The target is an MIT domain-containing protein from Rotaria sp. Silwood2, possibly just one domain of it.

Target sequence: MNSTEKAVEKLTGKIRHDLAMLYRQEAEHALNEQDDRITAKRLFAKSAKCYELLANETREKVKQYETTQRP

Starting nanobody, numbered sequentially along the chain: EVQLVESGGGLVQAGGSLRLSCAASGFTVSRGLFYWYRQAPGKEREWVAAIGGEGSPYYADSVKGRFTISRDNSKNTVYLQMNSLKPEDTAVYYCNVLVYRRSSGFRYYWGQGTQVTVSS

Predicted complex (target, then binder):
């Protein structure tokens, strides 16, 4: 719980796509290289959560352009 | 064992340039999510730049257009090119990585830092 850890957590939204891909890549390594299905399931779930959050962020961009007027 | 070693810091005049290096060992840099942070005396450590596994760069607003983060997989090294340096860029610069280890899961690892001093 230091200021460095807080700064890293604030970045999560900015780099969420890269986090999603990192979680997925390591889940695939756990499954394919180690046959560790428990670890793979856990990491795939973290990746899926990142993709959910990305979808929400994309939806927010749609709302931003809805202020573009057509009288 | 994950290790990060920063180098390339030094004293430079305002408007000048420096390139920082972060040499990684114990893992392949393409499997890590890399960050540069800096910490000026008496201040909180602040994020500067990040580079993901696919090479997509991200920057803090204060350095955008002046700093470039990059990765050289053949040298297992991440770089920070710093141009148009200002006295407010004076800080210790730290390399940081998020990487998966079977023994500990995903963890952040830090280098010891390299000093950058920008004089007017």
């Amino acid at each position: 719980m230091n200021s460095t850890e807080k700064a890293v957590e604030k970045l999560t939204g900015k780099i969420r796509h890269d986090l999603a891909m990192l979680y997925r890549q390591e889940a695939e390594h756990a499954l394919n290289e180690q046959d560790d299905r428990i670890t793979a399931k856990r990491l795939f779930a973290k990746s899926a959560k990142c993709y959910e959050l990305l979808a929400n962020e994309t939806r927010e961009k749609v709302k931003q352009y809805e202020t573009t007027q057509r009288p | 064992e994950v290790q990060l070693v920063e180098s390339g810091g030094g004293l430079v005049q305002a408007g000048g340039s420096l390139r920082l290096s972060c040499a990684a060992s114990g893992f392949t840099v393409s499997r890590g999510l890399f960050y540069w942070y800096r910490q000026a005396p008496g201040k909180e450590r602040e994020w500067v730049a990040a580079i993901g596994g696919e090479g997509s760069p991200y920057y803090a607003d204060s350095v955008k257009g002046r700093f470039t983060i990059s990765r050289d997989n053949s040298k297992n090294t991440v770089y920070l090119q710093m141009n148009s340096l200002k006295p407010e860029d004076t800080a210790v610069y730290y390399c940081n990585v998020l990487v998966y280890r079977r023994s500990s899961g995903f963890r952040y690892y830090w280098g010891q830092g390299t000093q950058v001093t920008v004089s007017s």

Every statement about binding here rests on a computed assessment of a predicted structure, with nothing measured.

## Trial 1: position 58

What happens when the binder's tyrosine 58, in CDR2, is changed to phenylalanine?

Prediction: The modelled interaction gets weaker. Tyr58 lies against the target's Ile15 and Asp18 and hydrogen-bonds to Asp18, whereas the variant cannot be placed reliably. Phenylalanine keeps the ring but lacks the hydroxyl, which suggests that the acidic Asp18 needs a polar partner. The starting nanobody remains the working design.

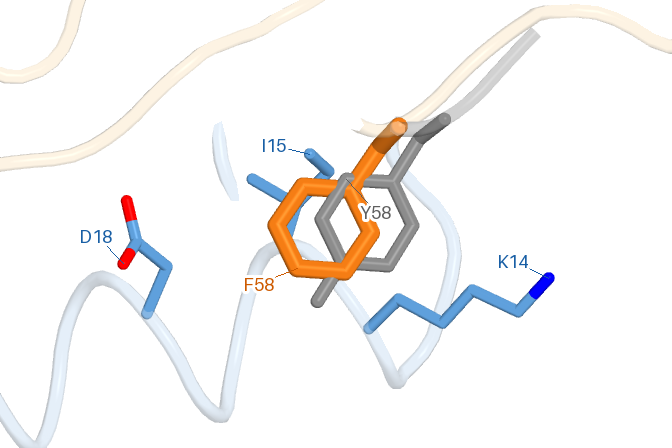
Tyrosine 58 to phenylalanine near the target's Lys14, Ile15 and Asp18, with the old side chain gray, the new one orange and target residues blue. Each close-up shows one of several predicted models, with close polar atoms joined by dashes; the discussion ignores those that don't recur across predictions.

## Trial 2: position 31

How does the design respond to arginine 31 to leucine, in CDR1?

Prediction: This mutation is expected to hurt and is dropped. Arg31 forms a salt bridge with the target's Glu26, and both touches and hydrogen-bonds to its His29. Leucine can supply neither polar link, which may explain why no dependable binding position emerges.

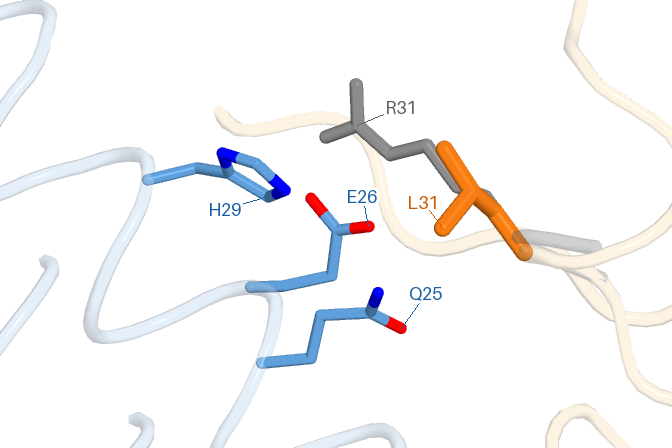
Arginine 31 to leucine, laid onto the earlier design's pose, with the target's Gln25, Glu26 and His29.

## Trial 3: position 52

What comes of changing glycine 52 to tyrosine in CDR2?

Prediction: The modelled interaction weakens, so glycine stays. Gly52 only grazes the target's Asp18, and with tyrosine the arrangement of the complex becomes uncertain. A large ring probably has too little room this close to the target helix.

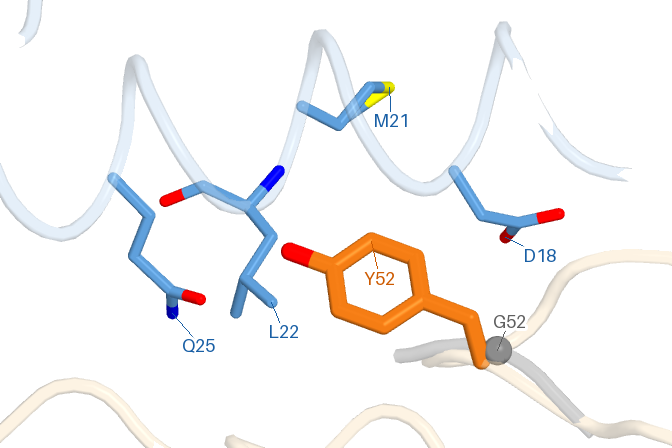
Glycine 52 to tyrosine, overlaid on the earlier pose, with the target's Asp18, Met21, Leu22 and Gln25.

## Trial 4: position 58

What is the effect of tyrosine 58 to histidine?

Prediction: The modelled interaction gets stronger, and His58 enters the working design. Histidine keeps the hydrogen bond to the target's Asp18, although in this model it gives up tyrosine's packing against Ile15 and Asp18. Alongside the phenylalanine result, this suggests that hydrogen bonding matters more here than ring size.

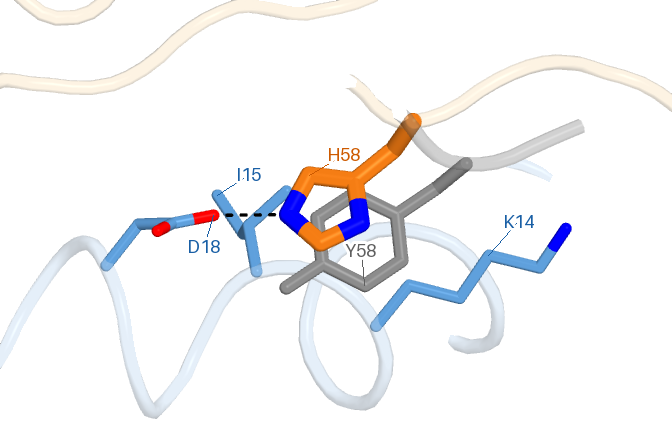
Tyrosine 58 to histidine beside the target's Lys14, Ile15 and Asp18.

## Trial 5: positions 31 and 106

How does arginine 31 to lysine fare together with phenylalanine 106 to tyrosine, in CDR3?

Prediction: The pair is expected to hurt badly, and neither mutation is kept. Arg31 pairs with the target's Glu26, while Phe106 rests on its Leu22, Tyr23 and Glu26; the variant has no trustworthy placement. Lysine keeps the charge but lacks arginine's broad, flat hydrogen-bonding tip, and tyrosine brings a hydroxyl to a partly hydrophobic patch. Either or both could be responsible.

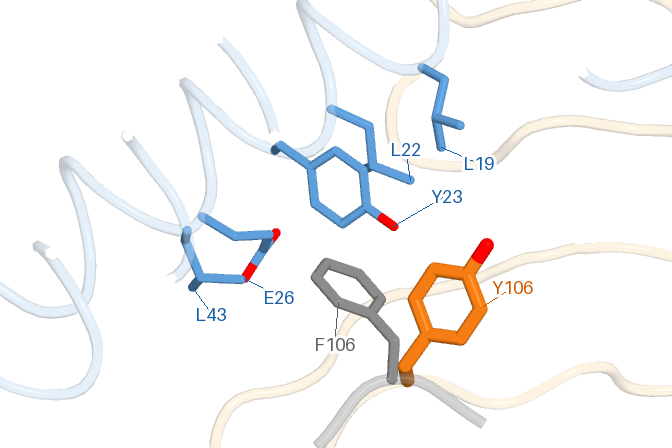
Phenylalanine 106 to tyrosine among the target's Leu19, Leu22, Tyr23, Glu26 and Leu43.

## Trial 6: position 102

What follows from arginine 102 to glycine in CDR3?

Prediction: A weaker modelled interaction results, so arginine is retained. In the working design, Arg102 makes a salt bridge with the target's Asp36, whereas glycine holds no lasting contact. Removing that charge pair may account for the loss, as may the extra flexibility glycine gives the loop.

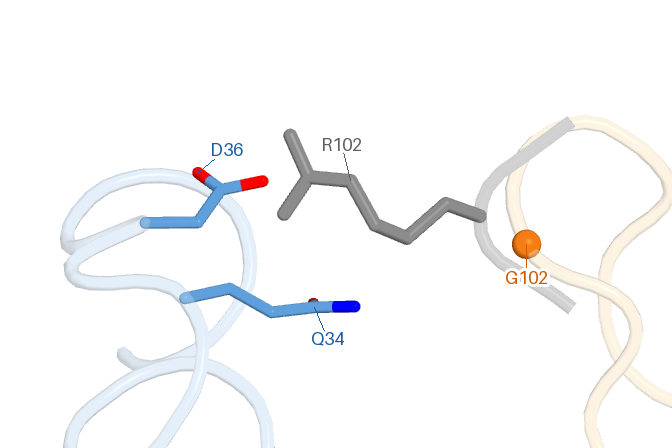
Arginine 102 to glycine, with the target's Gln34 and Asp36.

## Trial 7: position 32

What does glycine 32 to asparagine do in CDR1?

Prediction: The modelled interaction gets much weaker, and the mutation is discarded. Gly32 just brushes the target's Leu22, and the asparagine variant finds no convincing position. A polar side chain may be crowded beside that leucine, or the loop may need a backbone shape that favors glycine.

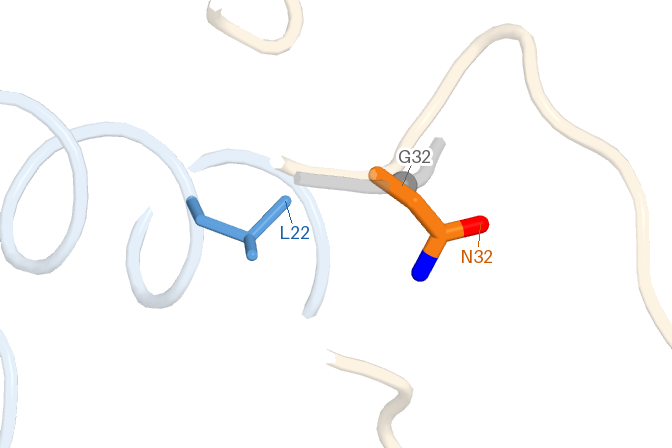
Glycine 32 to asparagine next to the target's Leu22.

## Trial 8: positions 58 and 106

What if histidine 58 to isoleucine is combined with phenylalanine 106 to tyrosine?

Prediction: Together they are expected to hurt greatly, and the working design stands. His58 hydrogen-bonds to the target's Asp18 and Phe106 covers its Leu22, Tyr23 and Glu26, but the variant cannot be positioned with confidence. Isoleucine, like phenylalanine at 58, has no side-chain group to bond with Asp18. Tyr106 has again appeared only with a second mutation, so its own effect is unknown.

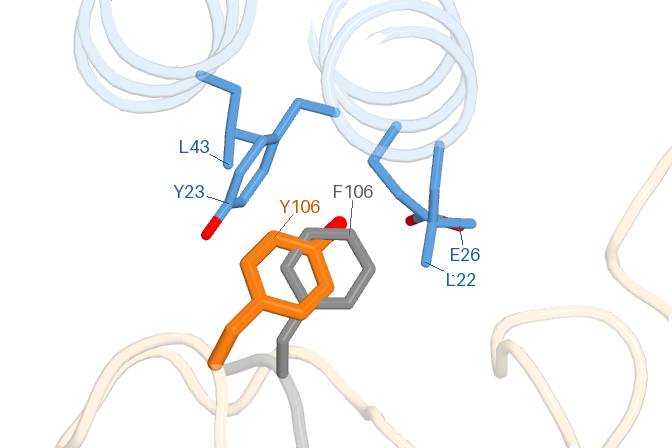
Phenylalanine 106 to tyrosine with the target's Leu22, Tyr23, Glu26 and Leu43.

## Trial 9: position 53

How does glycine 53 to proline affect the design?

Prediction: This CDR2 mutation is expected to help, and it is carried forward. Gly53 has no consistent contact, while Pro53 settles against the target's Leu22. Proline's nonpolar ring suits a leucine surface, and its restricted backbone may also steady the loop.

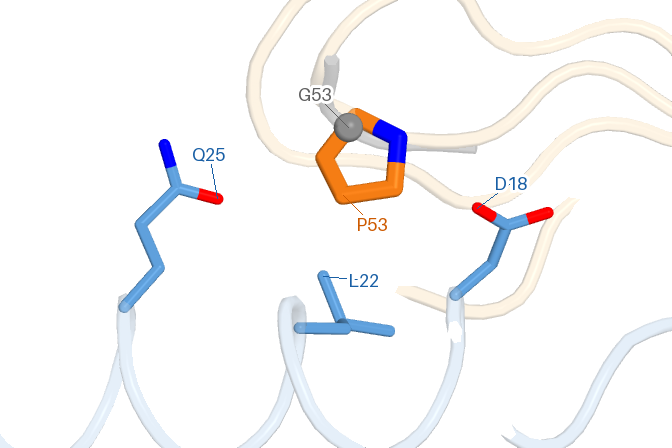
Glycine 53 to proline near the target's Asp18, Leu22 and Gln25.

## Trial 10: positions 56 and 102

What results from serine 56 to isoleucine, in CDR2, along with arginine 102 to leucine?

Prediction: The modelled interaction gets weaker, so both are set aside. Ile56 only skims the target's Asp18, as serine does. Arg102 now hydrogen-bonds to the target's Gln34, and leucine keeps the touch but loses that bond. This fits a preference for a polar group at 102, also suggested by glycine, though isoleucine may share the blame.

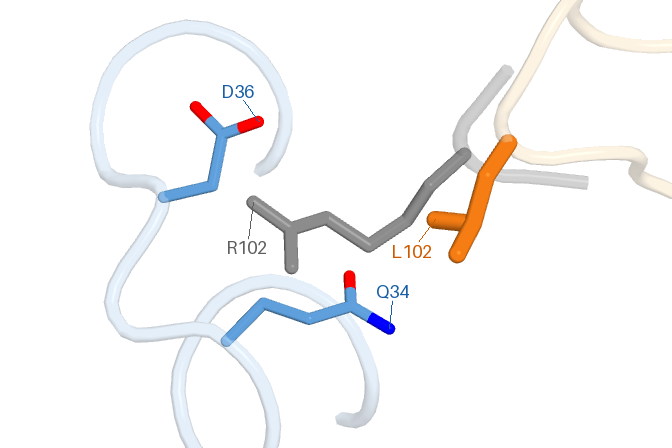
Arginine 102 to leucine beside the target's Gln34 and Asp36.

## Trial 11: position 56

And what about serine 56 to lysine alone?

Prediction: The modelled interaction strengthens, and Lys56 joins the working design. Like serine, lysine makes only glancing contact with the target's Asp18, but the binder's His58 now packs against that residue. A positive charge near the aspartate may be favorable, although no salt bridge appears and the contacts explain the gain only partly.

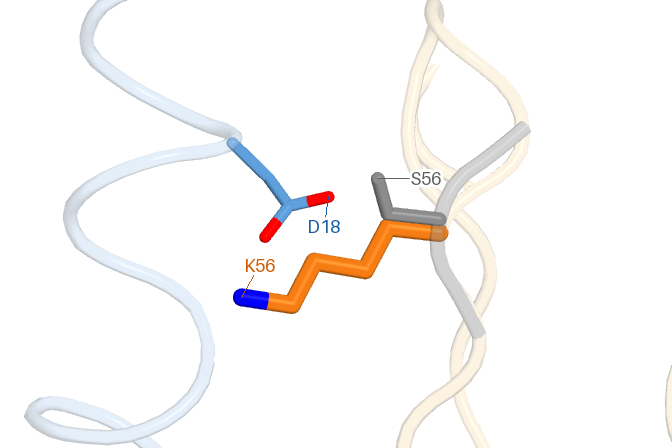
Serine 56 to lysine with the target's Asp18.

## Trial 12: position 52

How does the complex take glycine 52 to glutamine?

Prediction: The modelled interaction becomes far weaker, and glutamine is rejected. Gly52 sits at the edge of contact with the target's Asp18, and the variant has no reliable pose. Glutamine is flexible and could hydrogen-bond to aspartate, yet it loses ground as tyrosine does, pointing to limited space.

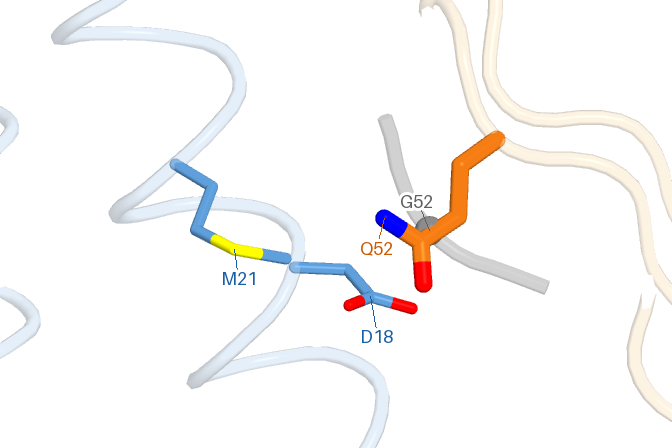
Glycine 52 to glutamine near the target's Asp18 and Met21.

## Trial 13: positions 35 and 52

What happens with tyrosine 35 to valine, in CDR1, plus glycine 52 to alanine?

Prediction: The combination is expected to help and becomes the working design. Val35 keeps tyrosine's contact with the target's Leu11 but no longer reaches Ile15. Ala52 packs against the target's Asp18, which glycine hardly meets, so a methyl group seems to fit where longer side chains do not.

Elsewhere, the binder's Leu33 gains contact with Leu22, its Tyr37 with Ala7, and its Arg45 forms a backbone hydrogen bond with Ser3. The binder's Ser30 loses a backbone hydrogen bond with Gln25, and its Pro53 leaves Met21. The nanobody may be settling a little differently, but neither mutation can be credited alone.

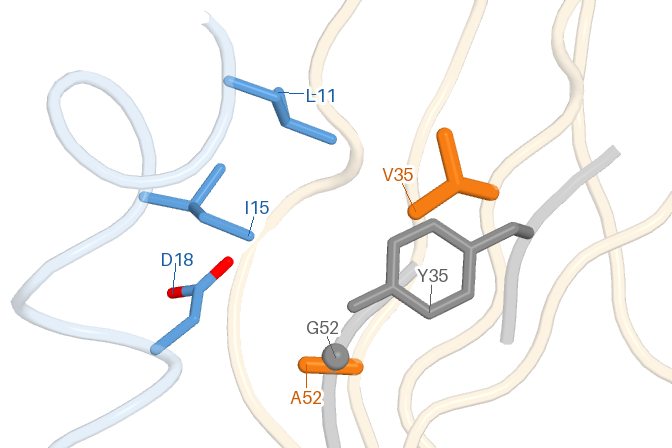
Tyrosine 35 to valine and glycine 52 to alanine, with the target's Leu11, Ile15 and Asp18.

## Trial 14: position 31

What is the outcome of arginine 31 to threonine?

Prediction: The modelled interaction weakens sharply, so arginine stays. Short, uncharged Thr31 keeps no stable contact, giving up the salt bridge to the target's Glu26 and the packing on its His29. The nanobody also shifts: its Leu33 and Pro53 come off Leu22, and its Arg45 comes off Thr4. Arg31 therefore seems to help position the whole binder.

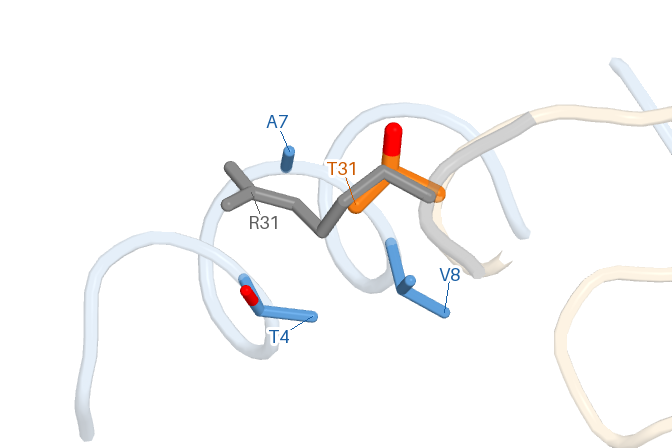
Arginine 31 to threonine, with the old binder laid onto the new pose and the target's Thr4, Ala7 and Val8 drawn.

## Trial 15: position 31

How does arginine 31 to tyrosine compare?

Prediction: It is expected to hurt severely and is not adopted. Tyrosine could in principle lie against the target's His29, as arginine does, but it cannot make the salt bridge with Glu26. No credible placement is found, suggesting that bulk and a hydroxyl are insufficient.

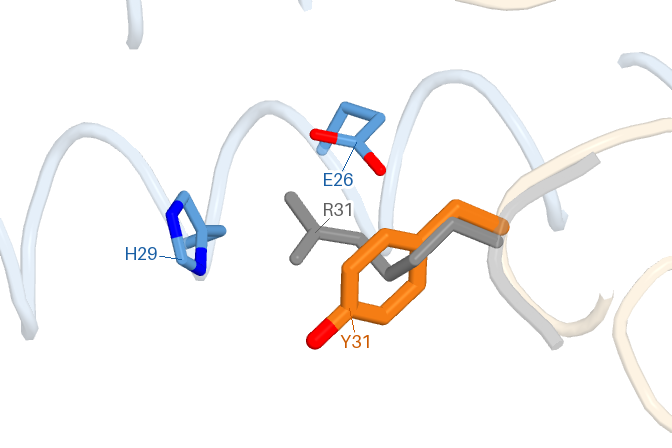
Arginine 31 to tyrosine, superposed on the earlier pose, with the target's Glu26 and His29.

## Trial 16: position 31

What does arginine 31 to histidine bring?

Prediction: The modelled interaction is much weaker, leaving the working design unchanged. Arginine's contacts with the target's Glu26 and His29 give way to an uncertain pose. Histidine is shorter and mostly neutral at physiological pH, so it probably lacks the reach and charge to replace them.

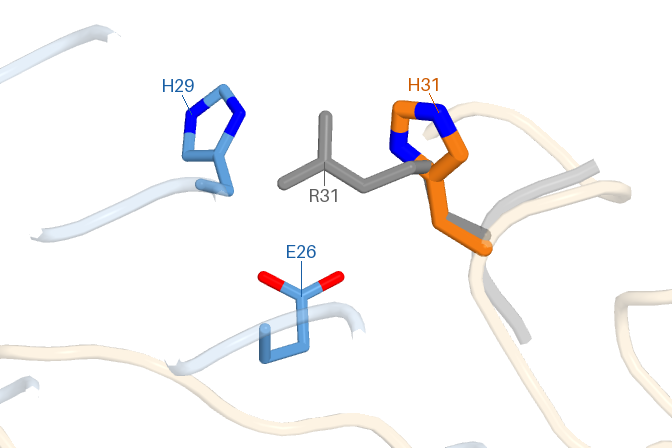
Arginine 31 to histidine, placed on the earlier pose, with the target's Glu26 and His29.

## The resulting design

The best design overall comes from trial 13 and carries Val35, Ala52, Pro53, Lys56 and His58. Its modelled interaction is far stronger than the starting nanobody's, and its interface is predicted with confidence.

Final sequence: EVQLVESGGGLVQAGGSLRLSCAASGFTVSRGLFVWYRQAPGKEREWVAAIAPEGKPHYADSVKGRFTISRDNSKNTVYLQMNSLKPEDTAVYYCNVLVYRRSSGFRYYWGQGTQVTVSS

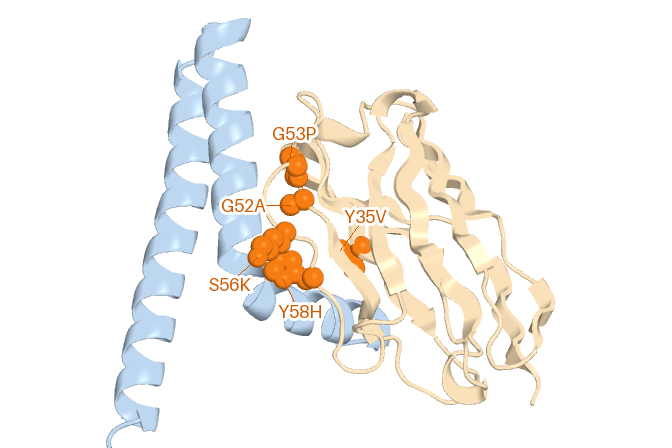
The whole final complex, with the target pale blue, the binder pale orange and side chains that differ from the start as orange spheres.

## What this target wants

The predictions favor nonpolar and aromatic cover along the target's helical face. The binder's Tyr37, Trp47, Tyr108 and Trp110, with Val35, cover the stretch from Thr4 to Lys14. Its Leu33, Pro53, Leu98 and Phe106 gather around the target's Leu22, while Tyr100 and Phe106 reach Leu43. Many of these positions are never varied, so their support comes from contacts alone.

Polar partners matter at the acidic sites. The clearest preference is for arginine at binder position 31, facing Glu26 and His29. Around the target's Asp18, the predictions favor a hydrogen-bonding histidine at 58, lysine at 56 and a very small residue at 52. Arginine is also preferred at 102, although its contacts vary and none persists in the final model.

The changes to avoid, by these predictions, are replacing Arg31, removing the hydrogen-bonding group at 58, putting a long or bulky side chain at 52, and swapping Gly32 for asparagine. Phenylalanine remains the safer choice at 106, though tyrosine there is never tried alone.